# Fitting a minibinder to a Fis family regulator from Thiobacillus

A phenylalanine stands on one helix of the target, with an arginine and an aspartate a turn before it and a histidine and an isoleucine a turn after. The target is a Fis family transcriptional regulator from an unclassified Thiobacillus, possibly a single domain of it, and its partner here is an 89-residue minibinder.

Target sequence: MRKRSKYRPRPVNPAAWQQTVEMQHPMTDDQLRDLGFAVHIAIERMRLGCSIEEDFGALAAAANVSLILCERGVASDQIDLVKRGQDALVLAAERNRRLGKWGFSGPEMQAVNAVIALHEQQIAAVPRALCRDAMREAIRRAQRGDVLSAVAA

Starting binder: MTLDDYFGYDSFDSKTKEKVKFIIRVLKLFGIDFKGFLSEDGIELDPKELEIIEALLEKFSNTNFSESDADRVIDRAELYSKQNRFLVR

Co-folded model of the target and the binder:
Amino acid sequence: MRKRSKYRPRPVNPAAWQQTVEMQHPMTDDQLRDLGFAVHIAIERMRLGCSIEEDFGALAAAANVSLILCERGVASDQIDLVKRGQDALVLAAERNRRLGKWGFSGPEMQAVNAVIALHEQQIAAVPRALCRDAMREAIRRAQRGDVLSAVAA
Amino acid sequence: MTLDDYFGYDSFDSKTKEKVKFIIRVLKLFGIDFKGFLSEDGIELDPKELEIIEALLEKFSNTNFSESDADRVIDRAELYSKQNRFLVR
């Protein structure tokens, strides 16, 4: 039996047509707050060197979504900022593979904070459908090997 | 060292206590292997765990989280963390 604390399905939303209408709107303030808290836990744990692989995954997801949103016209002028944050995450993953430890240098921390701030601005400003589609596209790219770096599961 | 030994937890108002409980529950569900959870006697936390709690309390000082919000936050985090283990090109 799966451990309850590690796996929890999301609450089922109302009928599919109501879910479609909800996806035309941006995330609510509560949804943004919840995701922001989860991302900031990941940042703090990475900073202190006591993170786990899931912390890296949350930051990688945010950077991937930000990249694809930039490609799709959302804050496109900031795409180099996103790529710099991705580079910092690649370096952290390489350090973890070599040393078995997570962490950021000062410049890496700055770059990651910048992309996370941009991600928060982007997802607050776009329909949820666009975020969902960006996440799905990131998953498709990873499945076909269009990746900069990987942390083995 | 218990939360009360480090923060004076028992003297916090109920709103702050709820936020601390929320942070600890999220950290536990997000994959931190605490030895148990906060109880009457408290859970001994190492200095890094206490530092994380302190940093998050500061960052979210103007936000009202309750312990009951933790499962929803974890569902959001798991959506991101478990679906994107790679940096895409």
């Amino acid at each position: 039996m799966r451990k309850r604390s590690k796996y929890r399905p999301r609450p089922v939303n109302p009928a599919a047509w109501q879910q479609t209408v909800e996806m035309q709107h941006p995330m609510t303030d509560d949804q943004l707050r919840d995701l922001g808290f989860a991302v900031h836990i990941a940042i703090e744990r990475m900073r202190l060197g006591c993170s786990i692989e899931e912390d890296f995954g949350a930051l990688a997801a945010a950077a991937n979504v930000s990249l694809i949103l930039c490609e799709r016209g959302v804050a496109s002028d900031q795409i180099d900022l996103v790529k710099r944050g991705q580079d910092a995450l690649v370096l952290a993953a390489e350090r973890n593979r070599r040393l078995g430890k997570w962490g950021f240098s000062g410049p890496e921390m700055q770059a990651v904070n910048a992309v996370i701030a941009l991600h928060e601005q982007q997802i607050a400003a776009v329909p949820r459908a666009l975020c969902r589609d960006a996440m799905r596209e990131a998953i498709r790219r990873a499945q076909r090997g269009d990746v900069l770096s990987a942390v083995a599961a | 060292m218990t939360l009360d030994d480090y923060f004076g937890y028992d003297s916090f108002d109920s709103k702050t206590k709820e936020k601390v409980k929320f942070i600890i529950r999220v950290l536990k569900l997000f994959g931190i292997d605490f030895k148990g959870f906060l109880s009457e006697d408290g859970i001994e936390l190492d200095p890094k765990e206490l530092e994380i709690i302190e940093a998050l309390l500061e960052k979210f000082s103007n936000t009202n989280f309750s312990e009951s919000d933790a499962d929803r936050v974890i569902d959001r985090a798991e959506l991101y963390s478990k679906q994107n283990r790679f940096l895409v090109r």

Every structure and every change in binding described here is computed, and none is measured. Each step edits the template, meaning the best design so far, and is compared with it.

## The loop after the first helix

The opening step puts serine in place of the binder's Gly31, which has no assignable contacts because the starting design cannot be reliably placed on the target. The variant comes out ahead in the prediction and becomes the template. Ser31 only grazes the target's Arg45 and Ile52, so the gain may owe more to a less flexible loop than to direct contact.

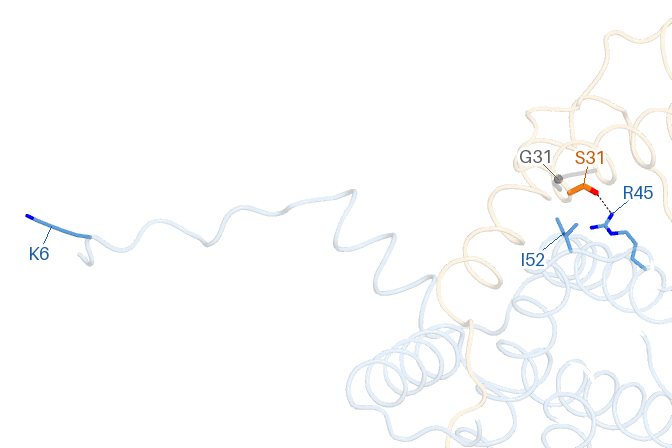
Serine in place of binder Gly31 near target Lys6, Arg45 and Ile52, with the old side chain gray, the new one orange and target residues blue. Throughout, dashed lines are the polar contacts of just the one model drawn; the description keeps to bonds found in a majority of the models.

## The three helices

In the third helix, isoleucine is tried in place of Val73, which rests against the target's Asp34. Predicted binding is essentially unchanged, and valine stays. The longer side chain also reaches the target's Phe37, and the binder's Asp69 gains a salt bridge with target Arg33, but binder Arg89 loses touch with target Leu148. The gains and loss may offset each other.

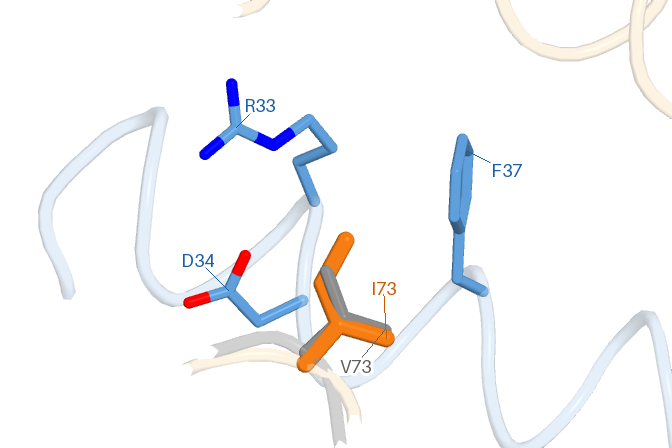
Isoleucine in place of binder Val73, with target Arg33, Asp34 and Phe37.

The next step puts methionine in place of both Val26 and Lys48. The valine lies against the target's Ile41, while the lysine touches target Leu48 and Cys50 and hydrogen-bonds to the Leu48 backbone. The pair is computed to be unfavorable, and no dependable binding mode remains. Methionine cannot donate lysine's hydrogen bond and may crowd the valine's space, but either edit could be responsible.

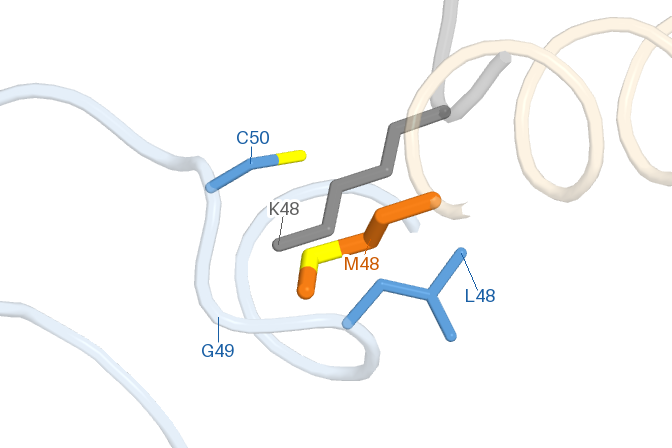
Methionine in place of binder Lys48, with target Leu48, Gly49 and Cys50.

Tyrosine in place of Phe22 is combined with asparagine in place of Lys59. The original residues contact the target's Phe37 and His40, respectively. This variant falls behind in the prediction, and its placement becomes uncertain. An added hydroxyl beside a nonpolar contact and a shorter reach toward the histidine are both plausible costs.

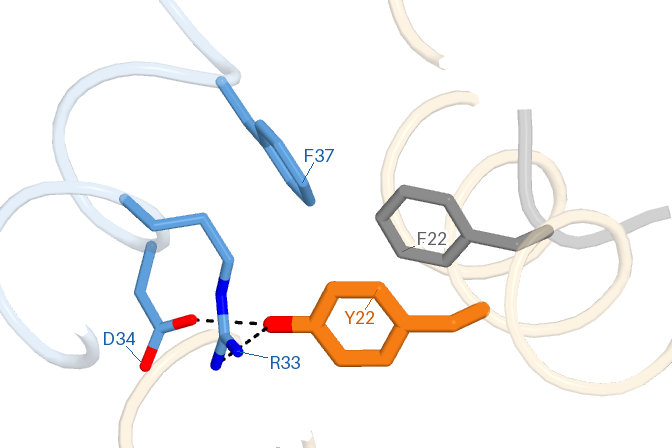
Tyrosine in place of binder Phe22, with target Arg33, Asp34 and Phe37.

Proline goes in place of Ser14, a first-helix residue with no consistent target contact. The edit is predicted to be tolerated, without benefit, and is not kept. Proline also stays clear of the target, which probably explains the indifference, although binder Val73 now reaches target Phe37.

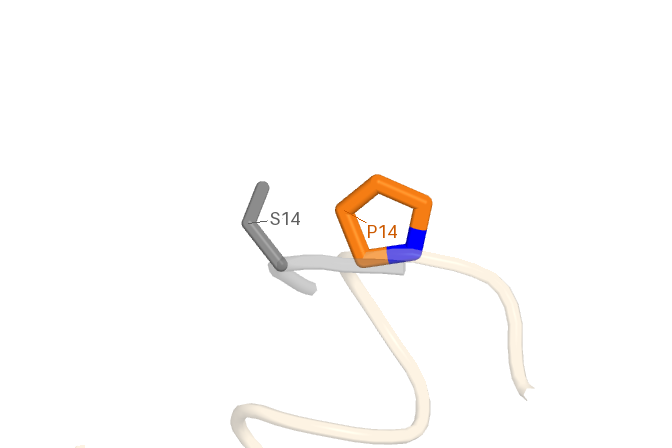
Proline in place of binder Ser14, with no target residue close enough to draw.

## The junction of first helix and loop

This step has methionine in place of Phe30 and aspartate in place of Ser31. The phenylalanine skims the target's Ile41, Arg45, Ile52, Glu54 and Asp55, and the serine lightly touches Arg45 and Ile52 of the same patch. The modelled interaction gets stronger, and both edits enter the template.

Met30 settles against target Ile41 and Arg45, while Asp31 only brushes that arginine. Farther away, binder Gln83 and Asn84 pick up target Met135 and Ala142. A flexible side chain may fit here better than a rigid ring, and a negative charge may suit the arginine's surroundings, but the credit cannot be divided.

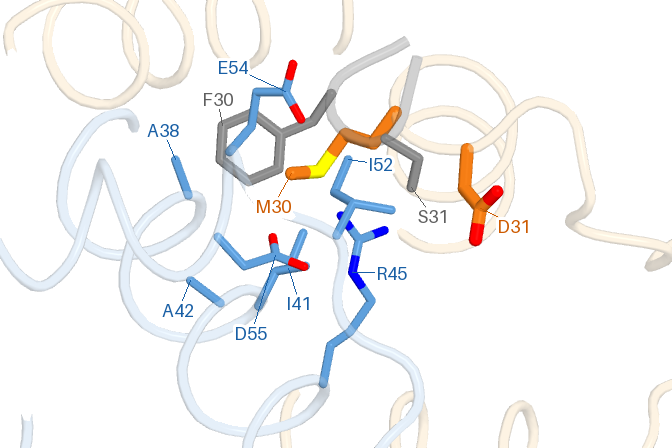
Methionine and aspartate in place of binder Phe30 and Ser31, with target residues including Ile41, Arg45 and Ile52.

## The aromatic contacts and the tail

Tyrosine is now tried in place of both Phe22, which leans on the target's Phe37, and Arg85, which lies along the target's Glu53. Predicted binding is reduced. Tyr22 keeps the ring contact and adds a hydrogen bond to target Asp34, whereas Tyr85 leaves the glutamate and only grazes target Phe56 and Gly57. Binder Val26 also slips off target Phe37. Removing a positive charge beside the glutamate may be costly, though Tyr22, never tested alone, could also be to blame.

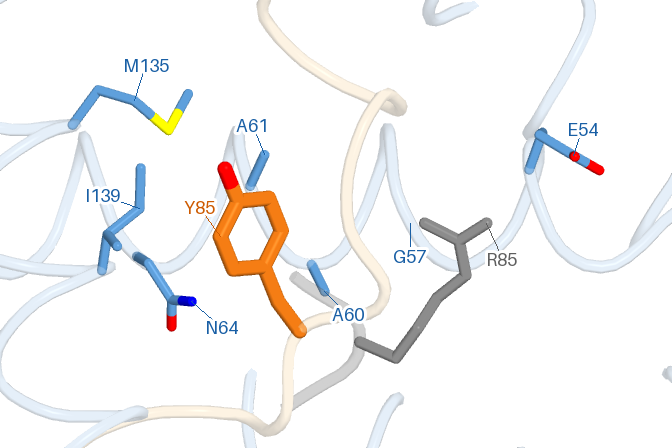
Tyrosine in place of binder Arg85, with target residues including Glu54, Gly57, Ala60 and Ala61.

Glutamine goes in place of Ile23, another binder residue resting on the target's Phe37. The edit is predicted to be severely damaging, and the binder no longer has a reliable position. A polar amide is probably a poor cover for the ring, and it may also disturb the binder's own hydrophobic packing.

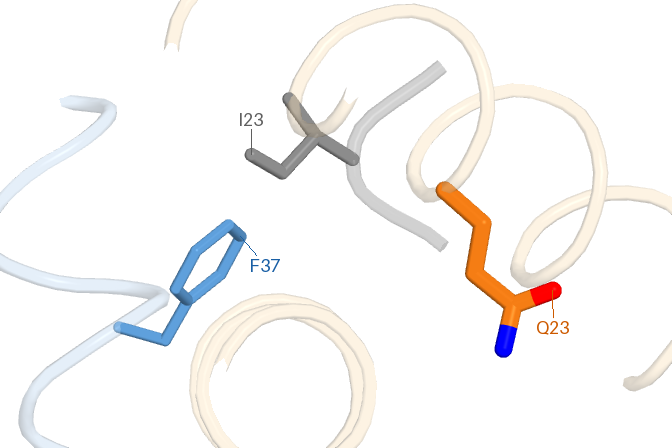
Glutamine in place of binder Ile23 beside target Phe37, with the variant laid onto the template's pose.

The following step puts valine in place of Tyr80. This third-helix tyrosine fits among the target's Leu35, Ala58, Ala61, Ala62, His119 and Met135, and hydrogen-bonds to the histidine. The variant comes out behind in the prediction. Valine makes only glancing contact with target Ala61 and Met135, and a new salt bridge from binder Arg76 to target Asp34 does not make up the difference. The pocket appears to need a large ring, perhaps with its hydroxyl.

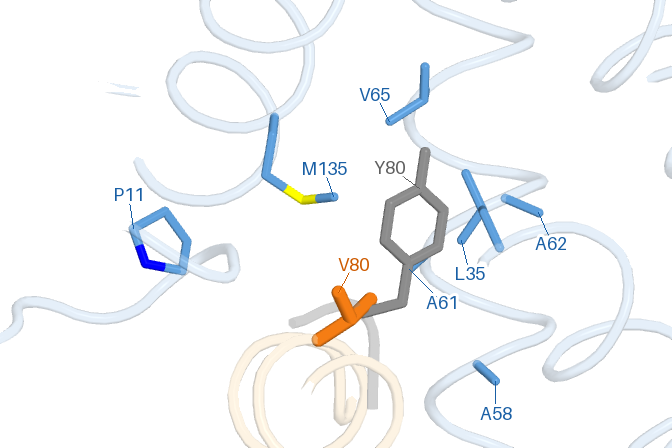
Valine in place of binder Tyr80, with target residues including Leu35, Ala58, Ala61, Ala62 and Met135.

## The second helix and the loop beyond it

Glutamine is tried in place of Lys59, which lies against the target's His40. Predicted binding stays about level, so lysine remains. Glutamine preserves the histidine contact, suggesting that a long polar side chain can serve here without a charge.

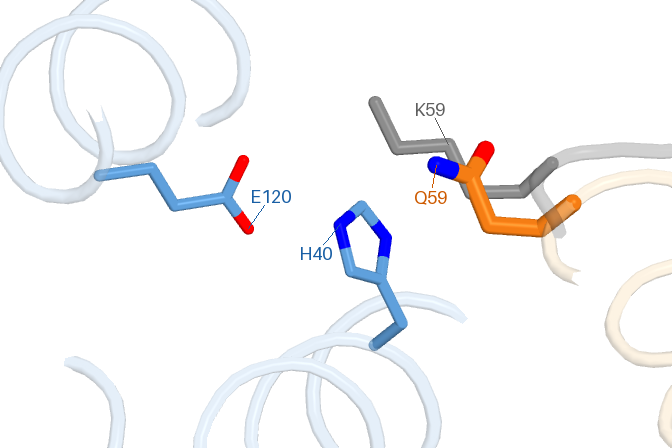
Glutamine in place of binder Lys59, with target His40 and Glu120.

Histidine in place of Lys59, the neighbor of target His40, comes together with tryptophan in place of Phe65, which touches the target's Arg33 and Phe37. The modelled interaction gets weaker. Both new residues keep the old partners, and His59 even adds a hydrogen bond to target His40. In the binder's tail, however, Gln83, Asn84 and Leu87 lose contacts while Phe86 gains others. The local contacts do not explain the decline, and neither edit is isolated.

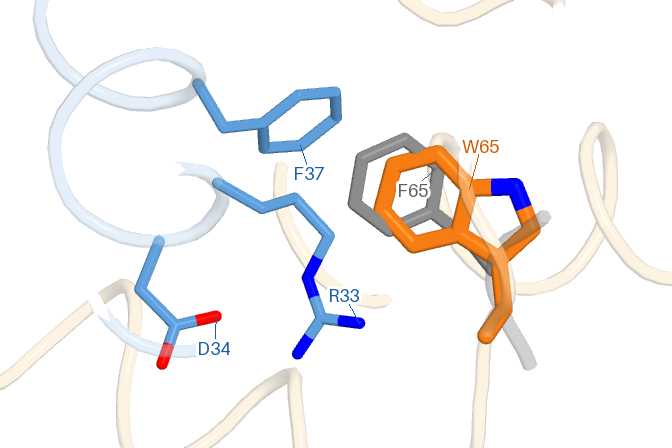
Tryptophan in place of binder Phe65, with target Arg33, Asp34 and Phe37.

Leucine then goes in place of Lys59, again next to the target's His40. This is computed to be highly unfavorable. Leucine still touches the histidine, but binder Val26 parts from target Ile41 and binder Tyr80 from target Ala58, while the tail finds new contacts. Taken with the other variants here, this suggests a preference for length and a polar tip, though the histidine contact alone cannot account for so large a loss.

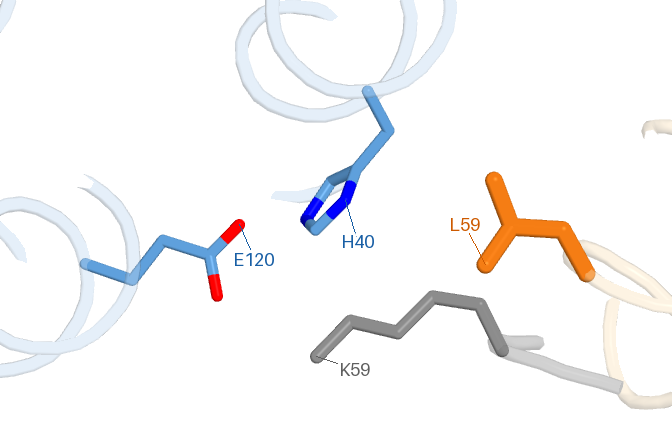
Leucine in place of binder Lys59, with target His40 and Glu120.

The next edit is tyrosine in place of Leu56, which nestles among the target's Phe37, His40 and Ile41. Predicted binding is sharply reduced, with no trustworthy arrangement of the two chains. The space probably fits a leucine closely and cannot admit a longer, rigid ring with a polar end.

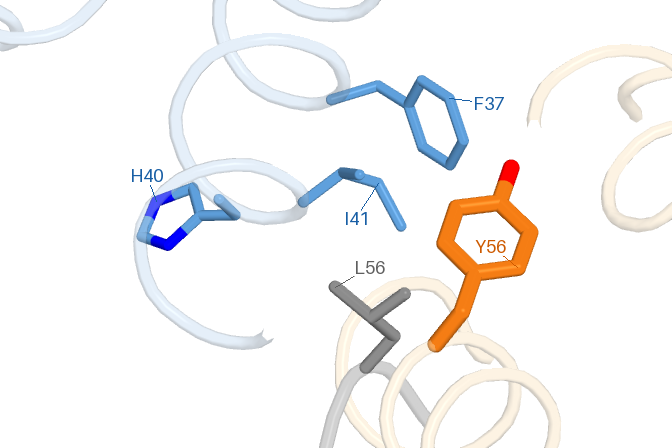
Tyrosine in place of binder Leu56, with target Phe37, His40 and Ile41.

## The third helix and the edges of the site

Isoleucine in place of Val73 returns, now on the template carrying Met30 and Asp31, where the valine touches the target's Asp34 and Phe37. The variant comes out far ahead in the prediction and becomes the template.

Ile73 keeps both partners and extends to target Ala38. The target's N-terminal stretch also engages: binder Lys28 and Leu29 hydrogen-bond through their backbones to its Arg8, and Leu29 meets its Arg10. Some contacts elsewhere lapse, including binder Asn84 with target Ala142. The same edit made no real difference earlier, so the extra methyl group seems to help only in combination with the changes at binder positions 30 and 31.

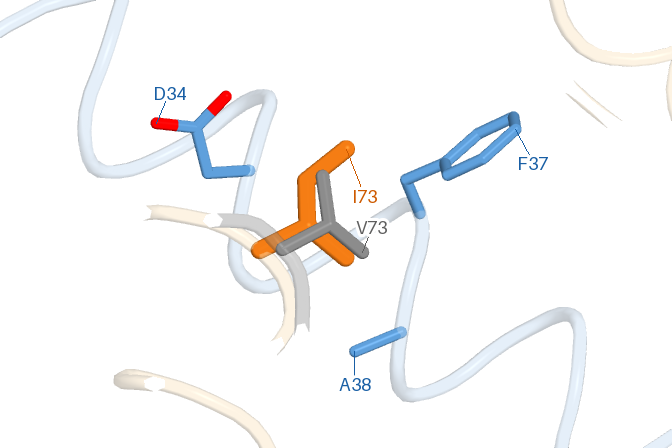
Isoleucine in place of binder Val73, with target Asp34, Phe37 and Ala38.

Phenylalanine in place of Lys28 is paired with aspartate in place of Thr63. The lysine's backbone hydrogen-bonds to the target's Arg8, and the threonine rests against the target's Arg33. The combination is predicted to be very damaging and leaves the binding mode unresolved. The earlier contacts offer no clear explanation, since phenylalanine could make the same backbone bond and aspartate might have complemented the arginine. Neither edit is kept.

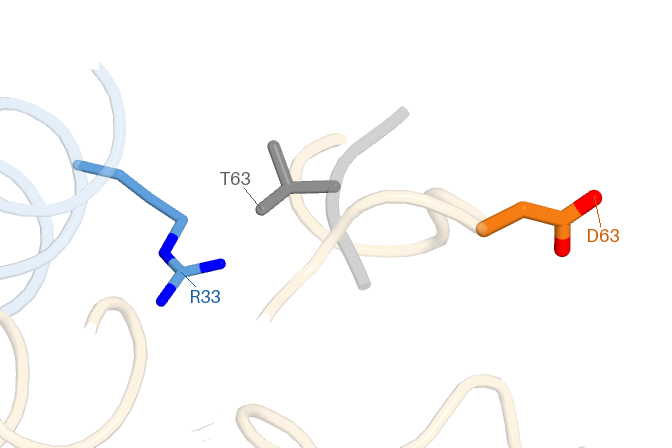
Aspartate in place of binder Thr63 near target Arg33, with the variant laid onto the template's pose.

## What the target asks of a binder

The best design overall carries Met30, Asp31 and Ile73. It is far ahead of the start in predicted binding, and its interface is modelled with confidence.

Final binder: MTLDDYFGYDSFDSKTKEKVKFIIRVLKLMDIDFKGFLSEDGIELDPKELEIIEALLEKFSNTNFSESDADRIIDRAELYSKQNRFLVR

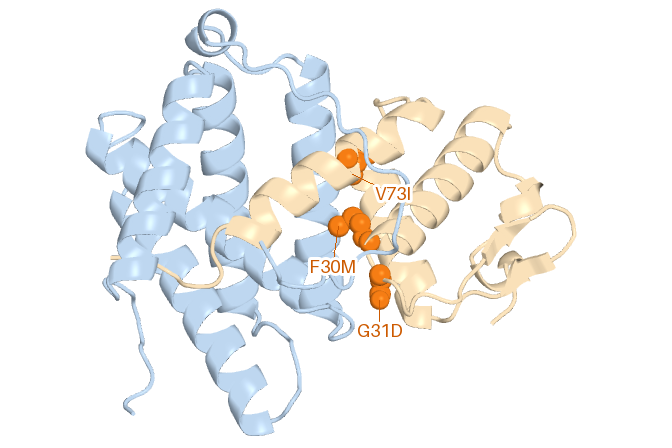
The whole final complex, with the target pale blue, the binder pale orange and the side chains that differ from the start as orange spheres.

The predictions favor a close nonpolar enclosure of the target's Phe37 and Ile41, built from binder Phe22, Ile23, Val26, Met30, Leu56, Phe60, Phe65 and Ile73. They also favor a large aromatic at binder position 80, where tyrosine reaches target His119, and a long polar residue, lysine or glutamine, at binder position 59 beside target His40.

Around this core, the model pairs binder Asp69 with target Arg33, binder Asp75 and Glu78 with target Arg10, and binder Arg85 with target Glu53. The backbone around binder Asp31 holds the target's Lys6 and Arg8, and binder Leu87 and Val88 lie in a further, largely nonpolar patch. These contacts are mostly untested by individual edits.

The predictions argue against a polar amide at binder position 23, a bulky ring at 56, leucine at 59 and a small side chain at 80. They also caution against judging an edit by its added contacts, or assuming that its effect on one template will hold on another.